Side-chain swaps in a nanobody against an Lcl C-terminal domain-containing protein

The target is an Lcl C-terminal domain-containing protein from a marine sediment metagenome.

Target sequence: MEFNKHIFSRGLPKTGQETEYVAGDDGTYQAGWWLRRTIANNRTRFIVKTIGGDVVVFDRATGLCWAGDGNEVGCNNGATITWPNALTYALALDFAGFKDWRVPNLIELLSICNYAVTSPAIKEPPFANTVEDFYFTSTTYIVATAKVWAISFDIGMTGQIAKSILRYLRCVRNGV

Starting nanobody: EVQLVESGGGLVQAGGSLRLSCVASGITISNSLLAWYRQPPGNERDWVATILASHTLSADSVKGRFTVSRDNAKNTLYLQMNSLEPEDTATYYCWDNDKRIWGQGTLVTVSS

Folding the sequences together gives this model.
């Protein structure tokens, strides 16, 4: 028997739901890209490293690297910021020895939501100090381009936020 | 006390140039995220440009015409505005993101 050697560098993560509410739902299949069953409940999905006091989270499901602690410089010290200033902040960020940080796009930020919990709808650990409010994405809302897509980590809800409004930031970079 | 004071506004004909200055007192600006905003008559404040360290970004409406810069020795933020259009008429404000403070504003009027 030949083992499958193909690993996609990016895949769709699991939602976090494990409970079956009705046969055939997400609790039944727990769909998500991975080669081995031992990661079905996301126990080994996130690898946490502290580099020079800076906490980063490597997501093995997507190949992305996240600023891990919502109160650190990688998340604007837990403070709010406007969207254009968030873009400049990420561009200038030197965190954990990396300089290629950016504001996540909508799909990337959705990928770290955990739909099995609320308040915040994210896995803690490793994503410490996540505010239960909207975080910016880099994705402009095409219907009204003065707005951007954002995600509330209260329940993992998407919304459109004016680029001029103060909201939260969690920076991301390509992990590999 | 931290203060931001803008200057350099005035009346200019379309196609002209102006350089706005924002002088900071009470802090050193070299490590701050600094931005220019503008408020057209009867409208909300709009973002114009941001600088942090050596990195700058500008709104699409001013890209290629306006350049944000700073002089750390003079503790001053600049906005070089070229190829001015009547739509650039506004009160221009500087913003220090780290201190969450605005300047008083300087009026730019661009005539046809």
């Amino acid at each position: 028997m030949e083992f499958n050697k193909h690993i996609f560098s990016r895949g769709l993560p699991k939602t976090g739901q494990e409970t079956e509410y009705v046969a055939g739902d997400d609790g039944t299949y727990q769909a998500g890209w991975w080669l081995r069953r031992t990661i079905a409940n996301n126990r080994t999905r996130f690898i946490v490293k502290t580099i020079g006091g800076d906490v980063v989270v490597f997501d093995r499901a997507t190949g992305l690297c996240w600023a891990g602690d919502g109160n650190e410089v990688g998340c604007n010290n837990g403070a709010t910021i406007t969207w254009p200033n968030a873009l400049t902040y990420a561009l200038a960020l030197d965190f954990a020895g990396f300089k290629d940080w950016r504001v996540p796009n909508l799909i990337e930020l959705l990928s770290i939501c955990n739909y099995a919990v609320t308040s915040p709808a994210i896995k803690e650990p490793p994503f410490a100090n996540t505010v239960e409010d909207f975080y910016f994405t880099s994705t402009t809302y095409i219907v009204a381009t003065a707005k951007v897509w954002a995600i509330s980590f209260d329940i993992g809800m998407t919304g459109q936020i004016a680029k001029s409004i103060l909201r939260y930031l969690r920076c991301v970079r390509n992990g590999v | 006390e931290v203060q931001l004071v803008e200057s350099g506004g005035g009346l200019v004909q379309a196609g002209g140039s102006l350089r706005l200055s924002c002088v900071a007192s009470g802090i050193t600006i070299s490590n701050s995220l600094l931005a220019w905003y503008r408020q057209p008559p009867g409208n909300e404040r709009d973002w114009v440009a941001t600088i942090l360290a050596s990195h700058t970004l500008s709104a699409d409406s001013v890209k290629g015409r306006f350049t944000v810069s700073r002089d750390n020795a003079k503790n001053t933020l600049y906005l070089q505005m070229n190829s001015l259009e009547p739509e650039d008429t506004a009160t221009y404000y500087c913003w220090d993101n780290d201190k969450r403070i605005w300047g008083q504003g300087t009026l730019v009027t661009v005539s046809s």

All structures and binding effects here are computed rather than measured, so they may be mistaken.

The first variant makes the nanobody swaps A35F and L57R, and is predicted to impair binding severely. In CDR1, A35 only grazes target N85, while L57 in CDR2 rests against target L87, T88 and L91. The variant cannot be placed reliably, so its new contacts are unknown. Phenylalanine may be too bulky, and arginine would bring charge to a largely nonpolar stretch of helix.

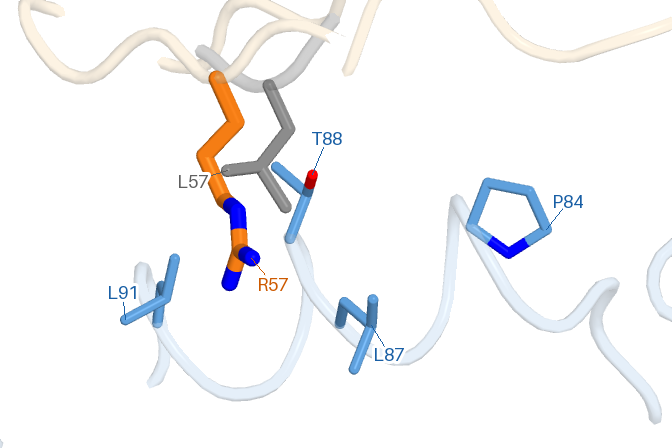
L57R near target P84, L87, T88 and L91, with the old side chain gray, the new one orange and target residues blue. These views use one predicted model apiece and draw its polar contacts as dashes; the discussion ignores those that don't recur across predictions.

Combining T50I, L52F and L57M in CDR2 is predicted to impair binding sharply. Originally, T50 hydrogen-bonds to target N85 and touches T88, while L52 lies against target Y89 and A92. No dependable complex emerges. Isoleucine lacks threonine's hydroxyl, so a lost hydrogen bond is plausible, though the other two swaps also change the shape of the surface.

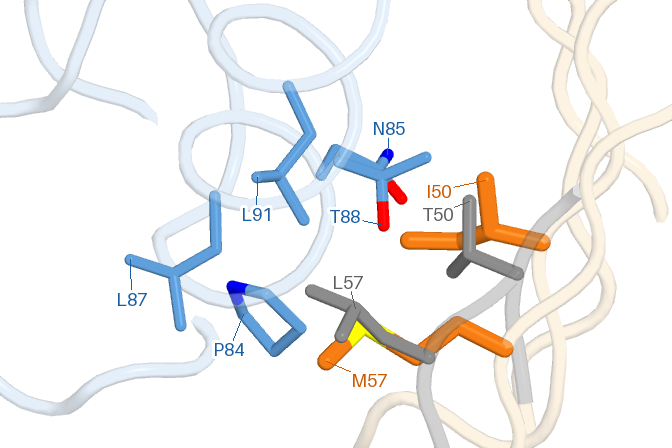
L57M and T50I beside target N85, L87, T88 and L91.

With L33H, L57Q and N97I, the prediction is greatly impaired binding. L33 in CDR1 normally sits against target N85 and Y89, and N97 in CDR3 brushes target I81 and N85. The new arrangement is uncertain, but making both leucines polar could weaken their fit against the helix.

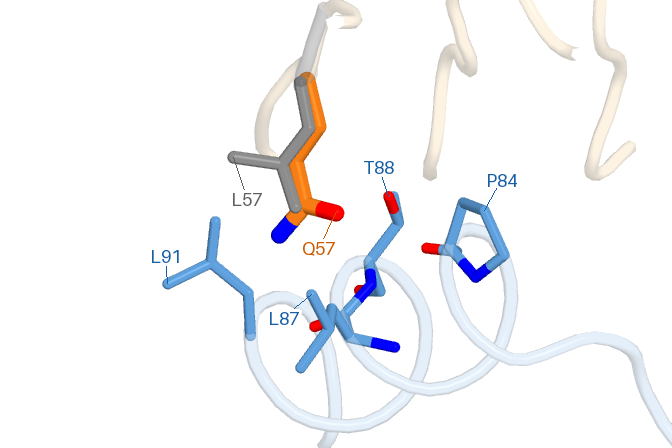
L57Q overlaid on the earlier design's pose, near target L87, T88 and L91.

The pair L33A and R100T is predicted to impair binding heavily. R100 in CDR3 reaches the backbone of target T80 with a hydrogen bond. Both replacements are much shorter, so they may fall short of that backbone and of the target Y89 ring, although there is no trustworthy pose to check.

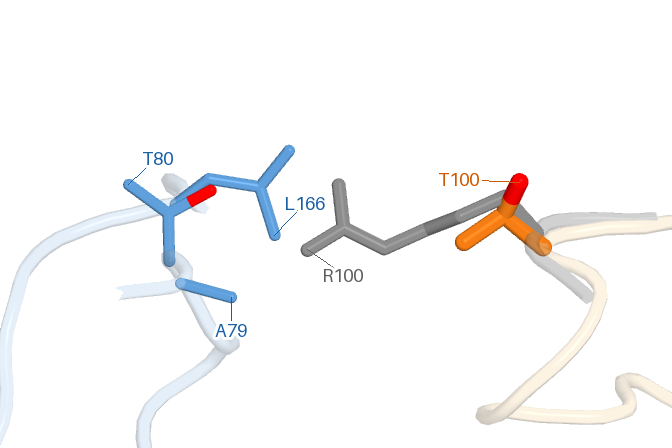
R100T superimposed on the earlier pose, with target A79, T80 and L166.

Next come L33H and L57S, which together are predicted to impair binding strongly. The binding geometry is unresolved. Two leucines that covered the target helix between N85 and L91 give way to polar residues, and either swap, or their combination, could be responsible.

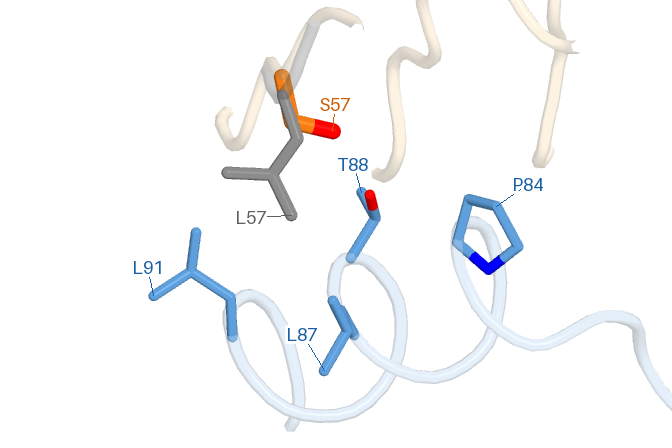
L57S laid over the earlier pose, beside target P84, L87, T88 and L91.

A variant carrying L33F, A35P and N97G is predicted to impair binding drastically. All three original residues lie near target N85, and their replacements yield no convincing complex. Proline removes a backbone hydrogen-bond donor and glycine adds flexibility, so the nanobody's own shape may suffer, quite apart from any crowding by phenylalanine.

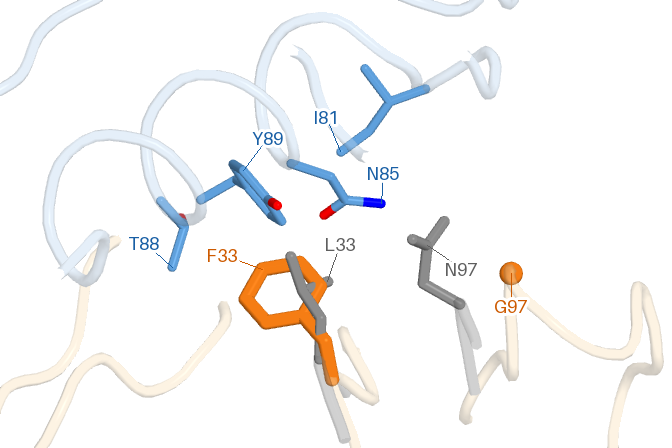
L33F and N97G on the earlier pose, with target I81, N85, T88 and Y89.

Together, L52F, A53Q and R100Q are predicted to improve binding. F52 keeps leucine's partners, target Y89 and A92, but offers them a broad aromatic face. Q53 in CDR2 reaches target A92, where alanine had no lasting contact. Q100 retains the bond to the target T80 backbone and adds one to its side chain, as suits an amide that both donates and accepts. Nanobody N97 also settles against target I81. Any of these could contribute, and all three swaps are carried forward as the current lead.

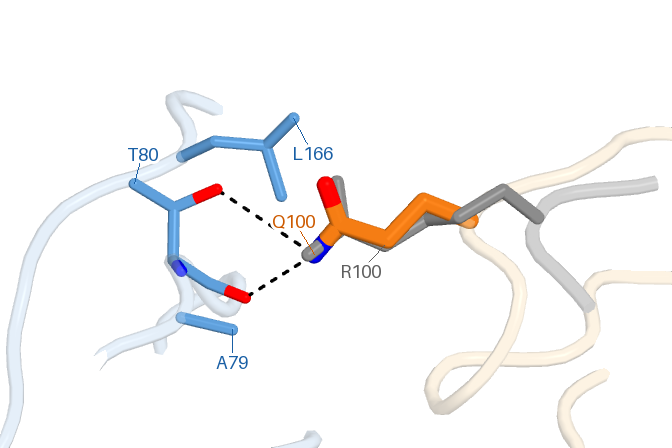
R100Q alongside target A79, T80 and L166.

On that background, L33N, F52H and L57V are predicted to impair binding severely. No reliable placement is found. Both nanobody residues that met target Y89 become more polar, and valine has less reach toward target L87 and L91, so poorer hydrophobic packing is a reasonable guess.

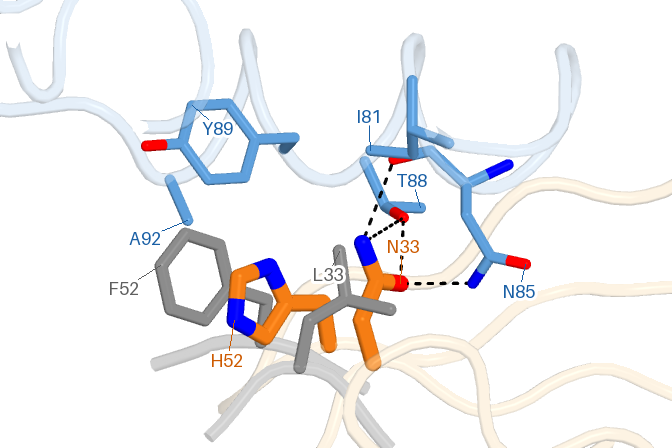
L33N and F52H near target N85, T88, Y89 and A92.

Swapping in L33Y, I51Y and Q100S is predicted to impair binding by a wide margin. I51 in CDR2 only skims target T88, and the new contacts cannot be assigned. The tyrosines may need more room than is available, while serine may be too short to reproduce glutamine's bonds to target T80.

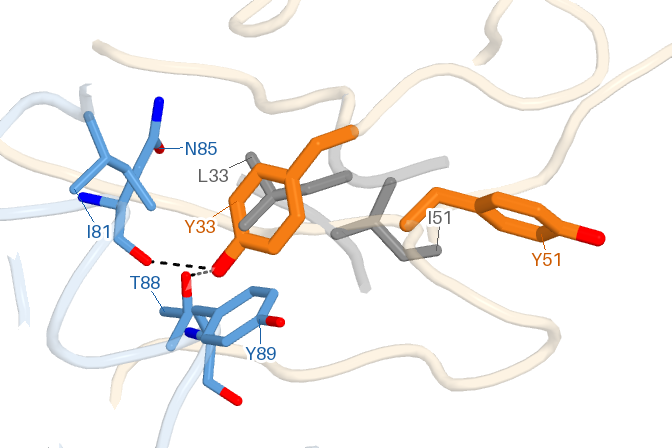
L33Y and I51Y with target I81, N85, T88 and Y89.

For T50V, F52M and L57V, predicted binding is sharply impaired. Valine is about the size of threonine but cannot make its hydrogen bond to target N85. The ring beside target Y89 also goes, and position 57 shortens. Without a credible pose, these possible costs remain guesses.

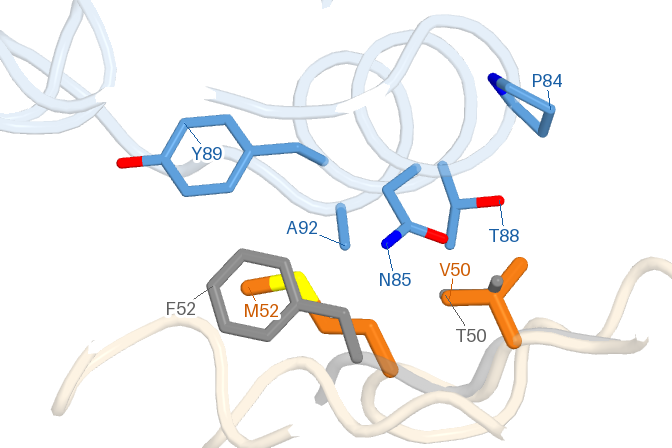
F52M and T50V beside target N85, T88, Y89 and A92.

The set T50I, L57F and N97V is predicted to impair binding greatly. In the current lead, N97 hydrogen-bonds to target N76 and leans on I81, while T50 bonds to target N85. The variant has no well-defined docking, perhaps because nonpolar side chains leave those target amides without partners, or because F57 crowds the helix.

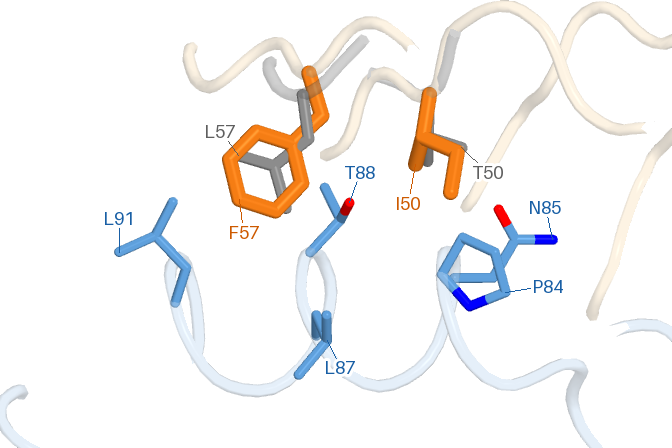
L57F and T50I mapped onto the earlier pose, near target N85, L87, T88 and L91.

Changing CDR2 with H55V, L57S and S58Y is predicted to improve binding. V55 keeps histidine's contacts with target L91 and A92 and adds T88, a good chemical match for a compact nonpolar residue. S57 trades leucine's packing for a hydrogen bond to target T88. Position 58 makes no persistent contact before or after, and nanobody T50 loses its packing against target N85. This becomes the current lead. Since L57S is acceptable here, L33H looks the likelier problem in their earlier pairing, though the background differs.

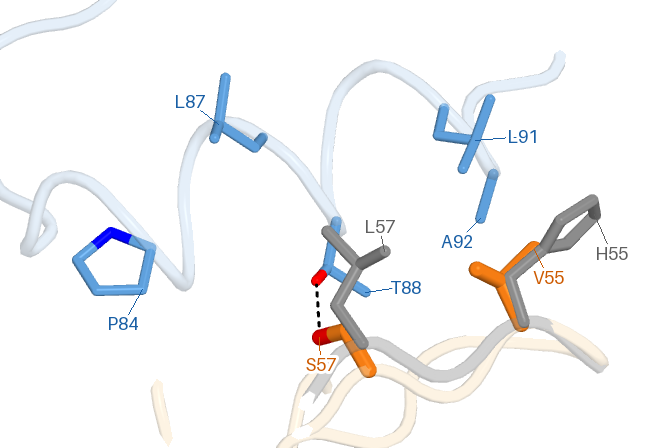
H55V and L57S with target L87, T88, L91 and A92.

Introducing L33W, F52L and Q53S is predicted to impair binding heavily. The complex cannot be modelled with confidence. Tryptophan may overfill the space leucine occupies by target N85 and Y89, while the smaller residues at 52 and 53 would offer less surface to target A92.

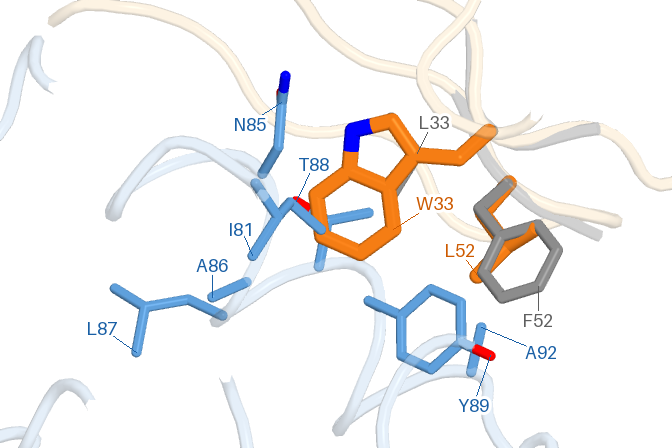
L33W and F52L overlaid on the earlier pose, with target N85, T88, Y89 and A92.

S32D, F52Y and Q53K leave predicted binding essentially unchanged. Position 32 in CDR1 stays out of steady contact, and Y52 meets target Y89 and A92 just as phenylalanine does. K53 still touches target A92 and adds a hydrogen bond to its backbone, without a net gain for the variant. The current lead stays.

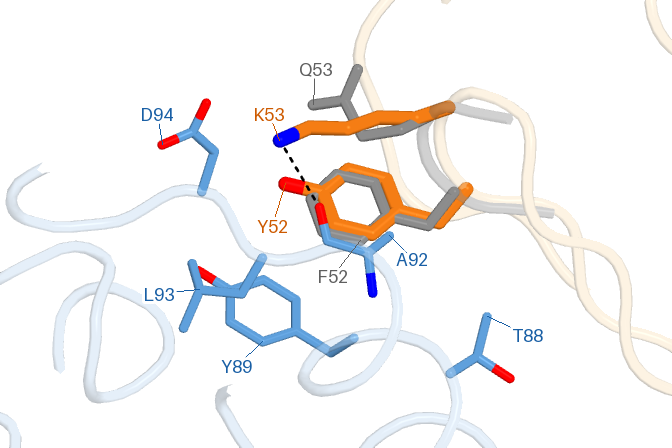
F52Y and Q53K near target Y89, A92, L93 and D94.

The combination L33F, F52T and S57A is predicted to impair binding severely. F33 adds target T88 to leucine's contacts, but T52 loses target Y89, A57 cannot hydrogen-bond to target T88, and nanobody Q53 leaves target A92. Nanobody Y37 gains packing against target T82, and nanobody E44 and W47 bond to target S164 and N85, respectively. This suggests a shifted binder whose new contacts do not repay the losses in CDR2.

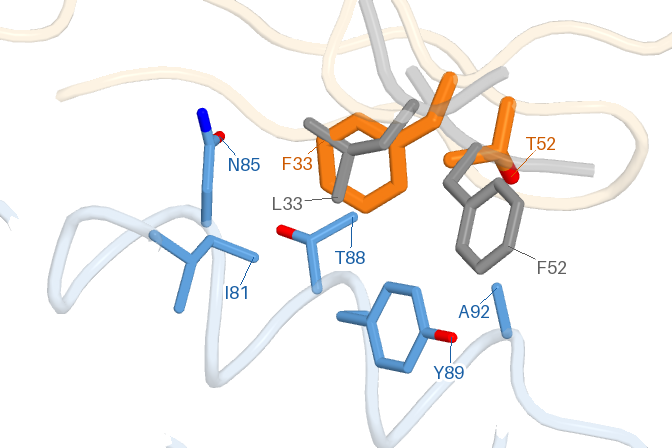
L33F and F52T beside target N85, T88, Y89 and A92.

T56I in CDR2 plus D98K in CDR3 is predicted to improve binding. Neither position touches the target consistently, before or after, so the contacts do not explain the result. Loop conformation or overall charge might matter. Both swaps join the current lead.

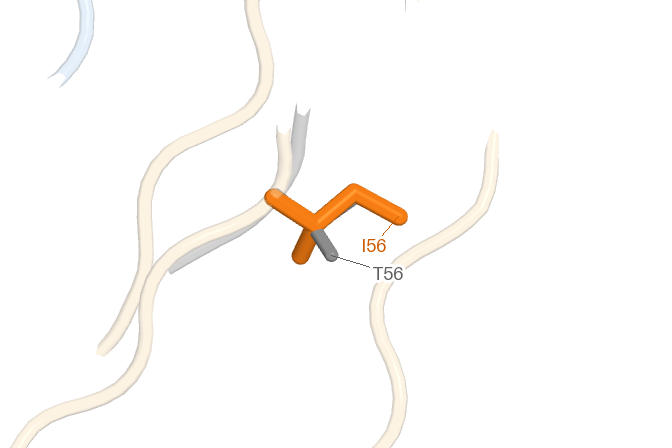
T56I, with no target residue close enough to draw.

Reverting two positions with F52L and I56T is predicted to impair binding. L52 still meets target Y89 and A92, though nanobody Q100 no longer rests against target A79. The result supports keeping F52 and I56 together, without showing which matters more.

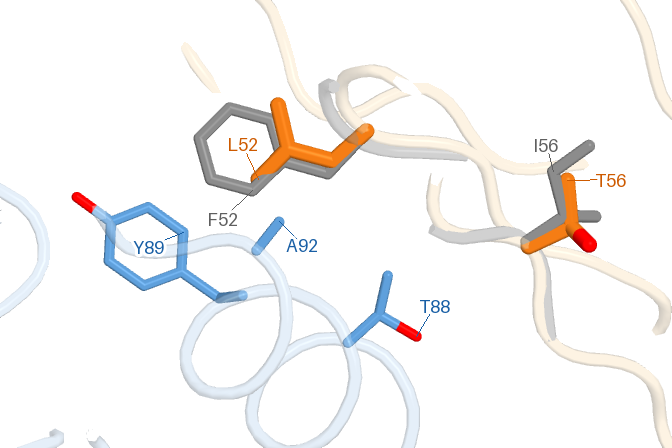
F52L and I56T with target T88, Y89 and A92.

A variant with F52Y, S57K and N97T is predicted to impair binding strongly. It has no reliable pose. Y52 was tolerated in an earlier combination, so suspicion falls on the other swaps, which replace the hydrogen-bond partners of target T88 and N76. Lysine is far longer than serine, and threonine has less reach than asparagine.

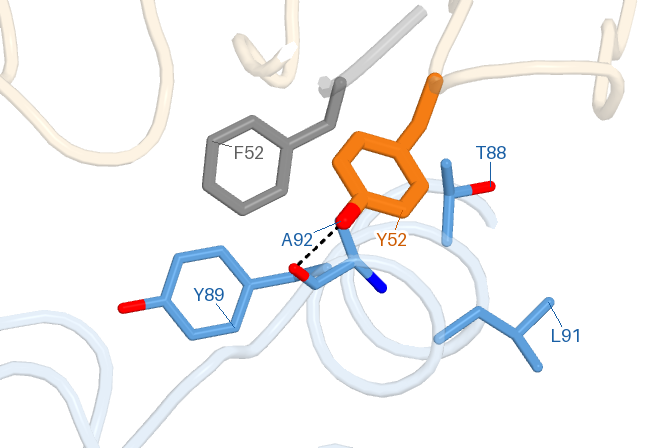
F52Y near target T88, Y89, L91 and A92.

The best design overall carries L52F, A53Q, H55V, T56I, L57S, S58Y, D98K and R100Q. It is predicted to bind far better than the starting nanobody, with moderate confidence in the modelled interface.

Final sequence: EVQLVESGGGLVQAGGSLRLSCVASGITISNSLLAWYRQPPGNERDWVATIFQSVISYADSVKGRFTVSRDNAKNTLYLQMNSLEPEDTATYYCWDNKKQIWGQGTLVTVSS

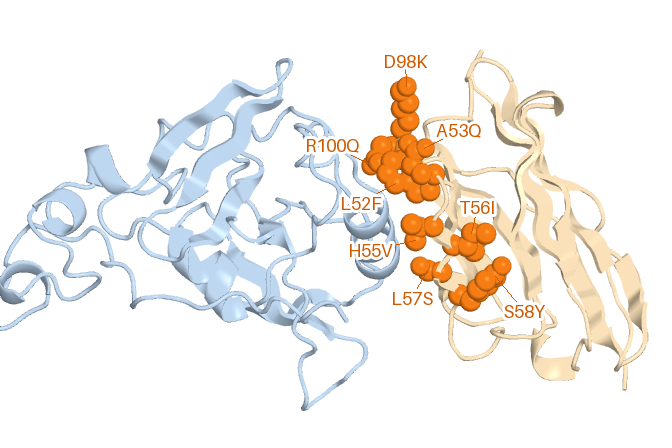
The whole final complex, with the target pale blue, the nanobody pale orange and side chains that differ from the start as orange spheres.

Against this target, the predictions favor well-fitted nonpolar side chains along the helix from P84 to A92. That means leucine at nanobody position 33 against target N85 and Y89, an aromatic ring at 52 against target Y89 and A92, and a compact valine at 55 by target T88, L91 and A92. A long polar residue at 53 also reaches target A92, and framework W47, never varied, covers target P84.

Around that packing, they favor neutral hydrogen-bonding groups: nanobody Y37 (also never varied) for target T82 and N85, T50 for target N85, S57 for target T88, N97 for target N76, and Q100 for target T80. Nanobody I56 and K98 are worth retaining as a pair, despite having no steady target contact.

The predictions argue against replacing nanobody L33, removing the hydroxyl of T50, losing the amide of N97 or putting a long charged residue at 57. Every variant with such a swap is predicted to bind far worse, although each carries other swaps too, so these are recurring patterns rather than isolated effects.